# Tuning a nanobody against a cyanobacterial MpsC domain

The residue that catches the eye at this site is an arginine on a target helix, paired with two aspartates of the starting nanobody. The target is a Na+-translocating membrane potential-generating system MpsC domain-containing protein from Cyanophyceae. Every complex here is modelled, and every outcome is predicted rather than measured.

Target sequence: MEKQLYNLHPLKAPIENEVRRLFKIALGYELCQVECRVLESFDIVINVERRYSATESFLLQQCQPELAYDIGLTINQTLKGKLALSLIREFDLGVVEISLLEPATPRNFGLFVLIDRQPAKLSYLAGSK

Starting nanobody: QVQLVESGGGLVQVGGSLRLSCVVSGSVSNIFLMGWYRQAPGKRREMVADILKFGYKDYAGSVKGRFTISRDNAKKTSYLQMNNVKPEDTGVYYCRLYRGGSYWGQGTQVTVSS

The two are predicted to dock like this:
Amino acid sequence: MEKQLYNLHPLKAPIENEVRRLFKIALGYELCQVECRVLESFDIVINVERRYSATESFLLQQCQPELAYDIGLTINQTLKGKLALSLIREFDLGVVEISLLEPATPRNFGLFVLIDRQPAKLSYLAGSK
Amino acid sequence: QVQLVESGGGLVQVGGSLRLSCVVSGSVSNIFLMGWYRQAPGKRREMVADILKFGYKDYAGSVKGRFTISRDNAKKTSYLQMNNVKPEDTGVYYCRLYRGGSYWGQGTQVTVSS
Repeated sequence: MEKQLYNLHPLKAPIENEVRRLFKIALGYELCQVECRVLESFDIVINVERRYSATESFLLQQCQPELAYDIGLTINQTLKGKLALSLIREFDLGVVEISLLEPATPRNFGLFVLIDRQPAKLSYLAGSK
Repeated sequence: QVQLVESGGGLVQVGGSLRLSCVVSGSVSNIFLMGWYRQAPGKRREMVADILKFGYKDYAGSVKGRFTISRDNAKKTSYLQMNNVKPEDTGVYYCRLYRGGSYWGQGTQVTVSS
């Protein structure tokens, strides 16, 4: 029972690519790593490792690590909003909630996406075997 | 059953202001995305503004700085404040609720006159 199931969710790669695209637009360079996992509940977990933005790097060089940290969290909150809109608009997903998972740092964090399980939208997720 | 009822449309002079409202009724909760779309005669329906439950907003470029979307989650209501309206803002404005698919209101006409 291991044939196509391990790499199977057709939303995994497209969502990972969209996350990369949104971060590249916002930060001006590519992410280090992104992994999307579609759970048995059809909820989605996205793990991100990113580089410092230019603003974060500058603040660290100026010995202002507390401000750099706050800016980093703000960047991630903004990208969360952009991603939520994209999941709804481009992927037609029934997003109920999207949240940053703890523990997190500005450069290493997870997103949890809670999906509405109405039959019409669940068939989109399931039919992509 | 879910119903979306728009109100506040009408005739407005160029440069004027108008406030649209959309009330969602029926057995629905946790409305994550509410939005406004518009359609001019002979054109496709286009996004005007979206607002997420946690307050993140997005606007079409043609309305940035002039329109403001807001929502009252307790009342299941969204608002579109239209300021400094232009003739190209003329059209039917539709409220949108997204929940595993799109739900649309019947629309409210906005006509900008000079």

Numbering runs sequentially along each chain, with no antibody scheme. The arginine is target R89, and its partners are D50 and D58 in the binder's CDR2. Binder L33, L52, F54, Y56 and Y98 lie against the same helical stretch, while binder F32 spans the helix and a neighbouring strand. All mutations are in the binder, and each round starts from the best design so far.

## Round 1: D58→G and Y98→F

D58 rests on target L85 and forms a salt bridge with R89, while Y98 in CDR3 leans on target I88. With both mutations in place, the target is predicted to be engaged far worse than by the starting design.

The variant cannot be placed reliably on the target. The lost charge is a plausible cause, but the missing tyrosine hydroxyl could matter too.

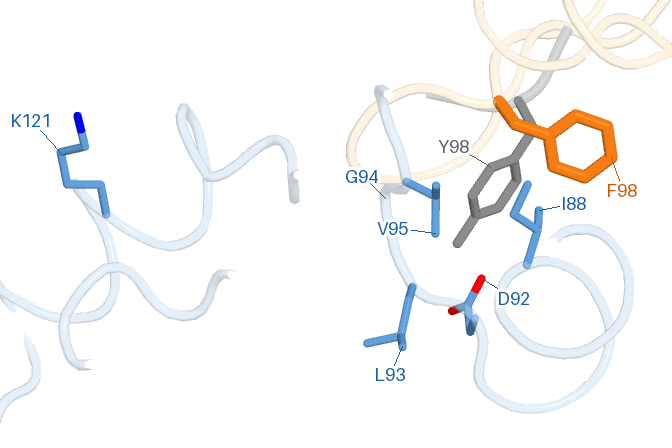
Y98→F beside target I88, D92, L93, G94, V95 and K121, with the old side chain gray, the new one orange and target residues blue. The close-ups each come from a single predicted structure, whose polar contacts are dashed; the text goes by what most predictions agree on, which may be fewer bonds.

## Round 2: S29→P and S102→T

Neither S29 in CDR1 nor S102 in CDR3 holds a lasting contact with the target. This variant is expected to bind about on par with the starting design.

The new residues also stay clear of the interface, which probably explains the tolerance. Neither is kept.

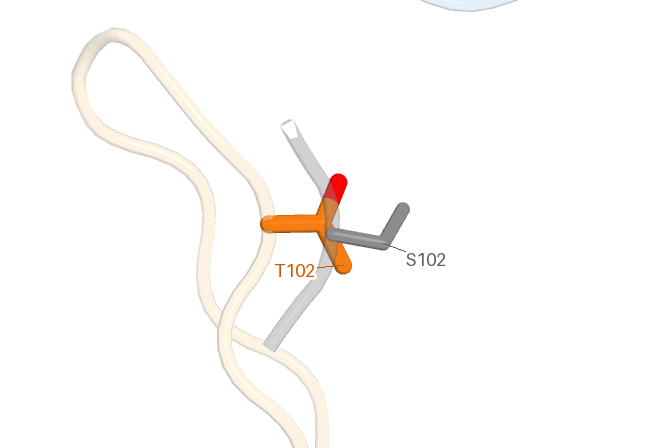
S102→T, with no target residue near enough to draw.

## Round 3: F54→Y and G100→T

F54 in CDR2 sits against target K80, G81 and I98, and G100 in CDR3 grazes target G94, D116 and K121. If you make both mutations, predicted binding drops sharply.

No dependable binding arrangement emerges. A hydroxyl may be unwelcome where the phenyl ring fits, or threonine may crowd CDR3.

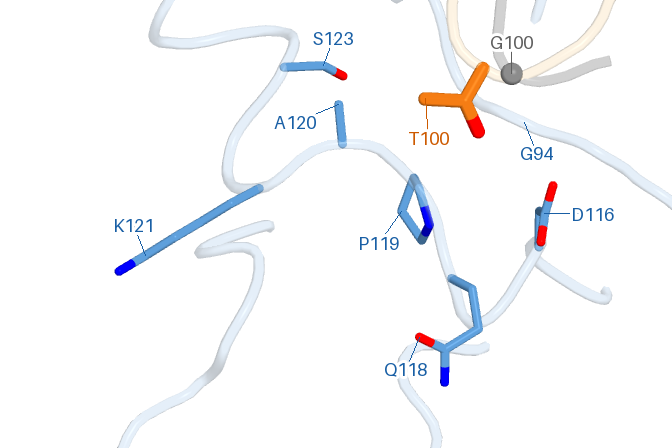
G100→T with nearby target residues including G94, D116 and K121.

## Round 4: R99→I

R99 in CDR3 forms a salt bridge with target D116. With R99→I in place, the modelled target is engaged about as well as before.

Isoleucine only brushes D116. Binder Y98 gains contact with target G94, and binder L33 loses target I88. The salt bridge seems dispensable, but the starting design stays.

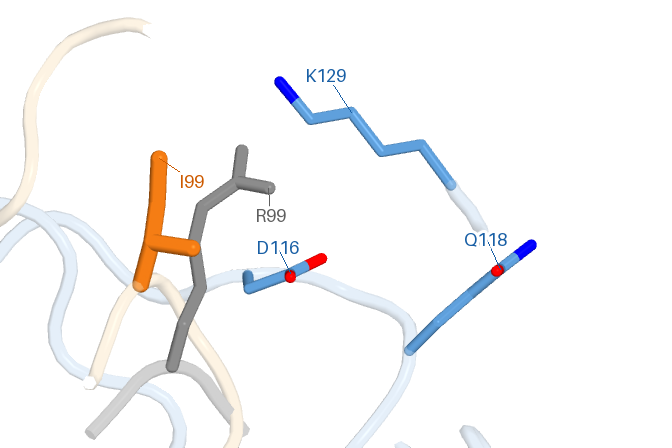
R99→I near target D116, Q118 and K129.

## Round 5: G101→A

G101 in CDR3 makes only glancing contact with target K121. The G101→A variant is expected to bind more strongly than the starting design, and it becomes the best design so far.

Alanine has no persistent target contact, and binder L33 loses target I88, so the contacts don't explain the gain. Replacing a flexible glycine may steady the loop.

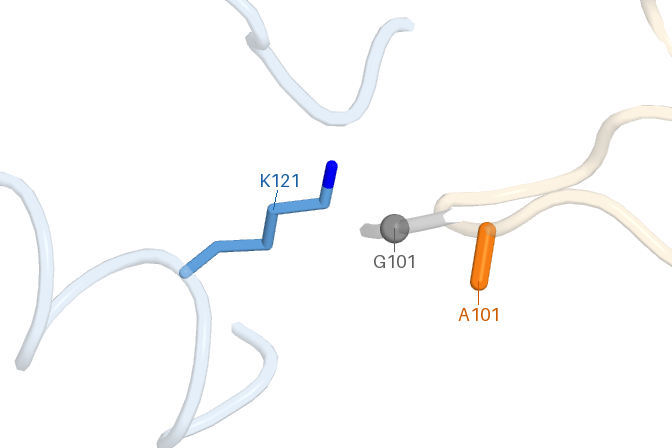
G101→A near target K121.

## Round 6: Y56→F and D58→G

In CDR2, Y56 now lies along target T78, G81, K82 and L85, while D58 meets target L85 and R89. Make these two mutations, and computed binding goes down steeply.

Phenylalanine keeps the same neighbours, whereas glycine hardly reaches L85 or R89. That points toward the lost salt bridge, although this pair doesn't isolate it.

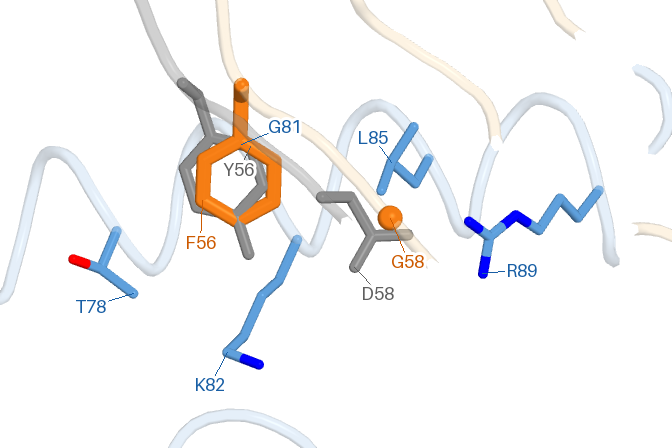
Y56→F and D58→G against target T78, G81, K82, L85 and R89.

## Round 7: L52→Y and D58→G

L52 in CDR2 nestles against target G81 and L85, and D58 pairs with target R89. With both replaced, predicted engagement is far worse than for the best design so far.

The model finds no convincing placement. On top of the lost charge, tyrosine may be too large to sit so close to the helix.

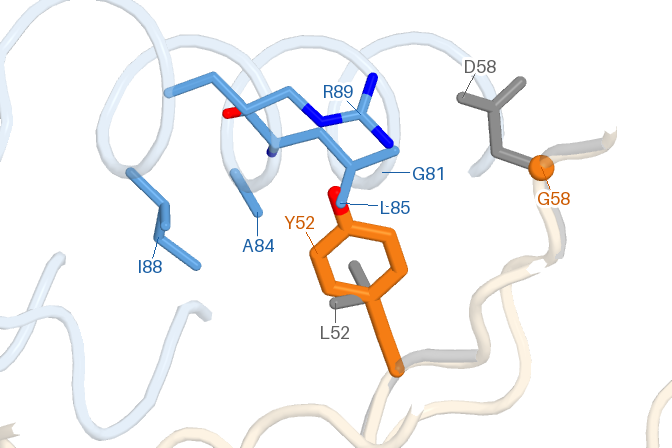
L52→Y and D58→G laid onto the earlier design's pose, with target G81, A84, L85, I88 and R89.

## Round 8: L52→Y and Y56→D

Both old side chains cover target G81 and L85, with Y56 extending to target T78 and K82. This variant is expected to bind much more weakly than the best design so far.

Its position on the target is uncertain, even with D58 intact. Crowding at binder position 52, loss of the ring at 56, or both could spoil the fit.

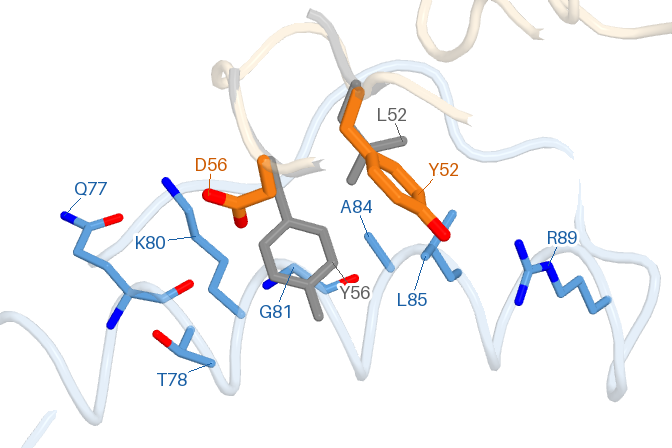
L52→Y and Y56→D overlaid on the earlier pose, with target residues including T78, G81, A84 and L85.

## Round 9: F54→P and Y56→D

F54 contacts target K80, G81 and I98, and Y56 covers the adjoining helix surface. If you make these mutations, modelled binding falls a long way.

There is no trustworthy complex to inspect. Target G81 has no side chain, so it probably offers a flat landing for rings, and this pair removes both of them.

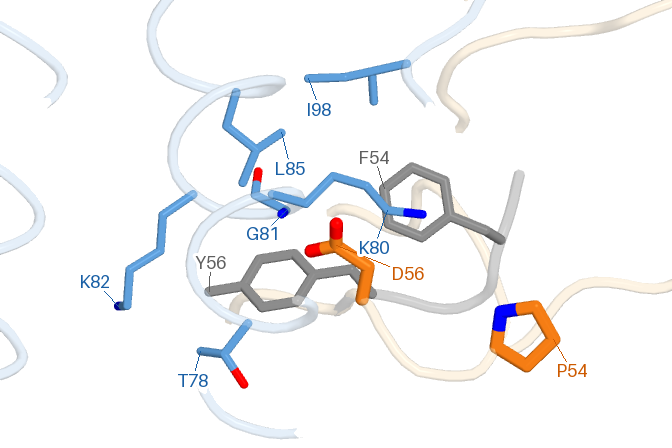
F54→P and Y56→D overlaid on the earlier pose, with target T78, K80, G81, K82, L85 and I98.

## Round 10: D50→Y

D50 in CDR2 supplies the other salt bridge to target R89. With D50→Y in place, the target is predicted to be engaged far worse than by the best design so far.

The variant settles into no reliable orientation. This mutation alone is responsible, though lost charge and added bulk are both plausible reasons.

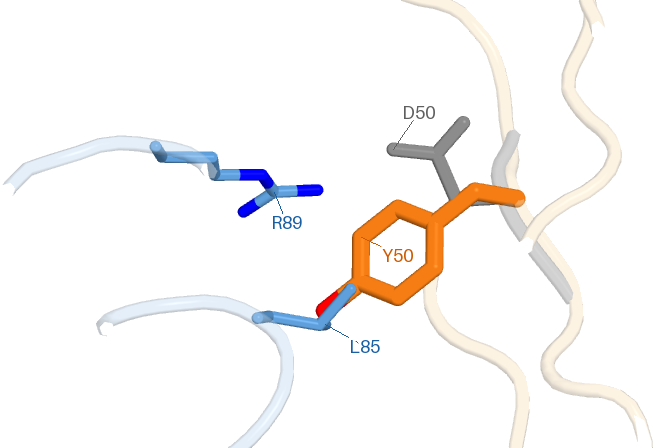
D50→Y overlaid on the earlier pose, beside target L85 and R89.

## Round 11: D58→Q

D58, which touches target L85 and pairs with R89, now changes alone. The D58→Q variant is predicted to show far weaker binding than the best design so far.

Glutamine still rests on L85 and even hydrogen-bonds to R89. Since the neighbours survive, the likely lesson is that a longer, neutral amide cannot replace the carboxylate's attraction to arginine.

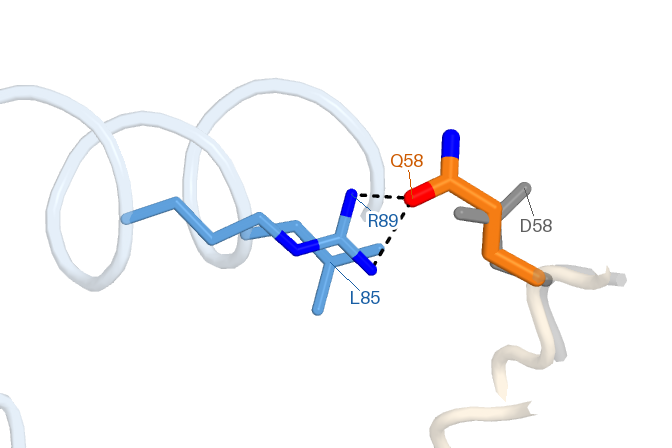
D58→Q beside target L85 and R89.

## Round 12: N30→M and Y98→W

N30 in CDR1 skims target V96 and E97. Binder Y98 now contacts target I88 and G94 and hydrogen-bonds to the backbone of L93. Make both mutations, and predicted binding goes down heavily.

The modelled placement is too uncertain to read. Tryptophan is bulkier and lacks tyrosine's hydroxyl, so it may fit this target loop poorly, but methionine could share the blame.

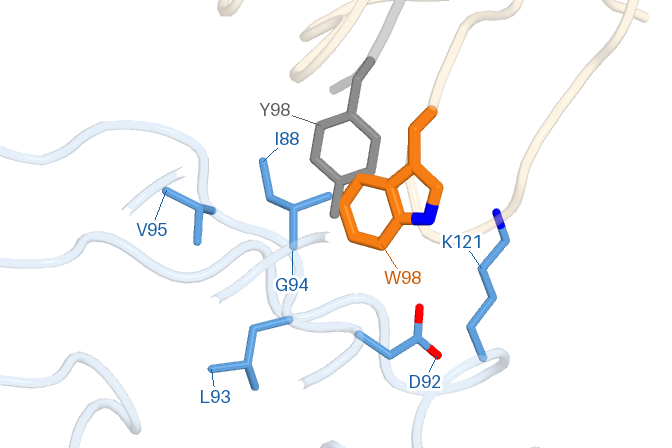
Y98→W among target I88, D92, L93, G94, V95 and K121.

## Round 13: R99→K and A101→R

In CDR3, R99 pairs with target D116, and A101 has no regular partner. With both mutations in place, the target is predicted to be engaged better, and this becomes the best design so far.

K99 lies against target V96 instead of bridging to D116, while R101 makes no lasting contact. Binder Y56 gains a hydrogen bond to target K82, and binder G100 gains a backbone-to-backbone one with target V95. CDR3 may be seating better, though neither mutation can take sole credit.

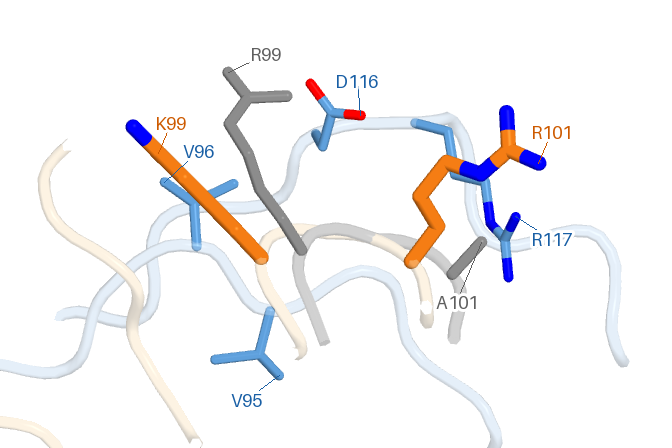
R99→K and A101→R with target V95, V96, D116 and R117.

## Round 14: F32→L and K53→S

F32 in CDR1 covers target A84, I88 and V95 through I98. K53 in CDR2 currently forms a salt bridge with target E97. This variant is expected to bind more strongly than the best design so far, and both mutations carry forward.

L32 keeps target I88, V95, V96 and E97, while S53 has no stable contact. Binder L33 regains target I88, and binder L52 picks up target A84. The smaller residues may let their neighbours settle closer, but their effects can't be separated.

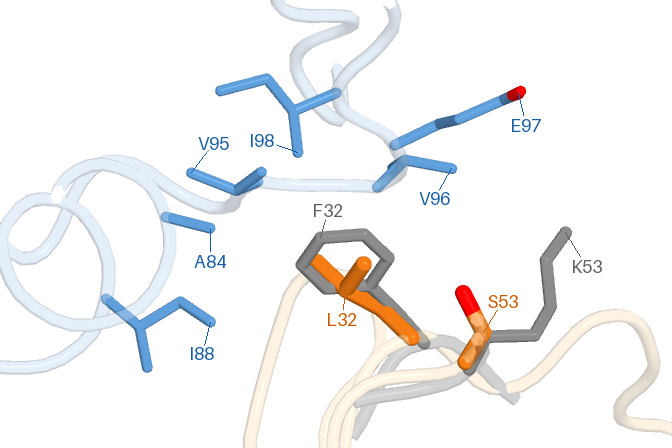
F32→L and K53→S with target A84, I88, V95, V96, E97 and I98.

## Round 15: F54→L and Y98→R

F54 still meets target K80, G81 and I98. Binder Y98 touches target I88, G94 and V95, hydrogen-bonding to the backbone of the last two. If you replace both rings, computed binding drops steeply.

No credible docked arrangement results. Leucine offers less flat surface, and arginine brings charge to a largely nonpolar spot, so either could be the cause.

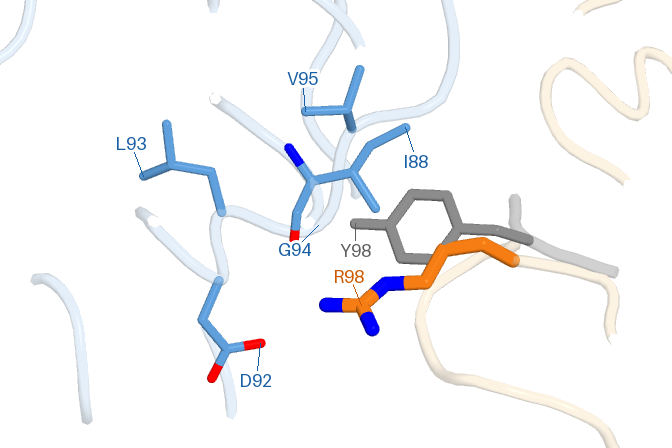
Y98→R overlaid on the earlier pose, with target I88, D92, L93, G94 and V95.

## Round 16: G100→E

G100 in CDR3 shares a backbone hydrogen bond with target V95. With G100→E in place, predicted engagement is worse than for the best design so far.

Glutamate presses against target D116, bringing negative charges together, and binder L32 loses target V96. Repulsion is the likely problem, perhaps along with crowding.

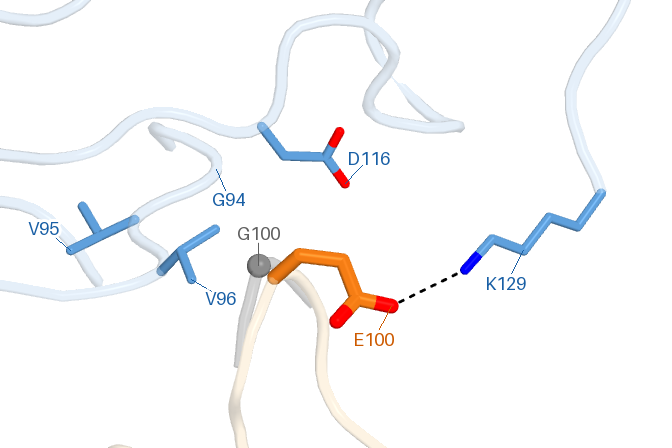
G100→E near target G94, V95, V96, D116 and K129.

## Round 17: F54→H and G100→Y

F54 sits on target K80, G81 and I98, and G100 bonds to the backbone of target V95. This variant is expected to bind far more weakly than the best design so far.

The model leaves its binding mode unresolved. Histidine may be too polar for the phenylalanine's spot, and tyrosine too bulky for the glycine's.

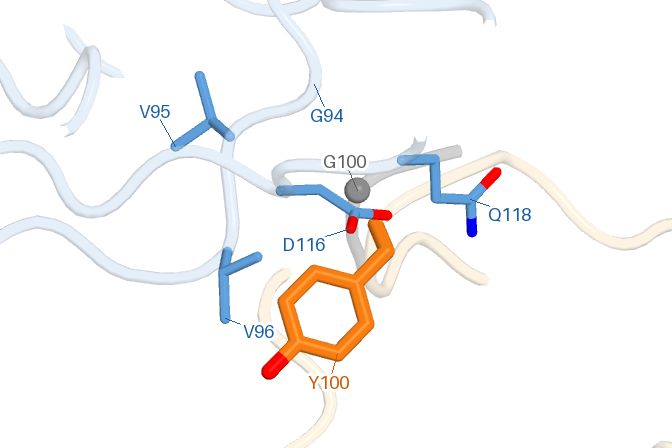
G100→Y overlaid on the earlier pose, with target G94, V95, V96, D116 and Q118.

## What this target wants

The overall best design comes from round 14 and is predicted to bind far better than the start, with a confidently modelled interface. It carries F32→L, K53→S, R99→K and G101→R, the last by way of alanine.

Final sequence: QVQLVESGGGLVQVGGSLRLSCVVSGSVSNILLMGWYRQAPGKRREMVADILSFGYKDYAGSVKGRFTISRDNAKKTSYLQMNNVKPEDTGVYYCRLYKGRSYWGQGTQVTVSS

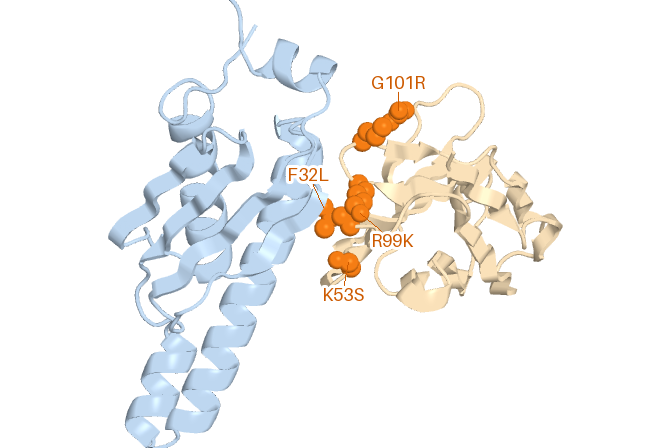
The final complex, with the target pale blue, the binder pale orange and side chains that differ from the start as orange spheres.

The predictions favor aspartates at binder positions 50 and 58, both facing target R89. Single mutations support each, and even glutamine is a poor substitute at 58. The salt bridges to target D116 and E97 appear expendable by comparison.

Around target G81 and L85, they favor binder L52, F54 and Y56, a leucine and two rings lying close to the helix. They also favor tyrosine at binder 98, which touches target I88 and hydrogen-bonds to the adjoining loop. These positions change only in paired mutations, so their individual importance is less certain.

Elsewhere, the favored binder has leucines at 32 and 33 against target I88, lysine at 99 against target V96, and glycine at 100 bonded to the backbone of target V95. Alanine or arginine at 101 works without a lasting contact.

Going by the predictions, avoid neutralizing the aspartate pair, stripping the rings off the helix, or putting an acidic side chain at binder 100 beside target D116. Extra bulk at binder 52, 98 or 100 also looks risky.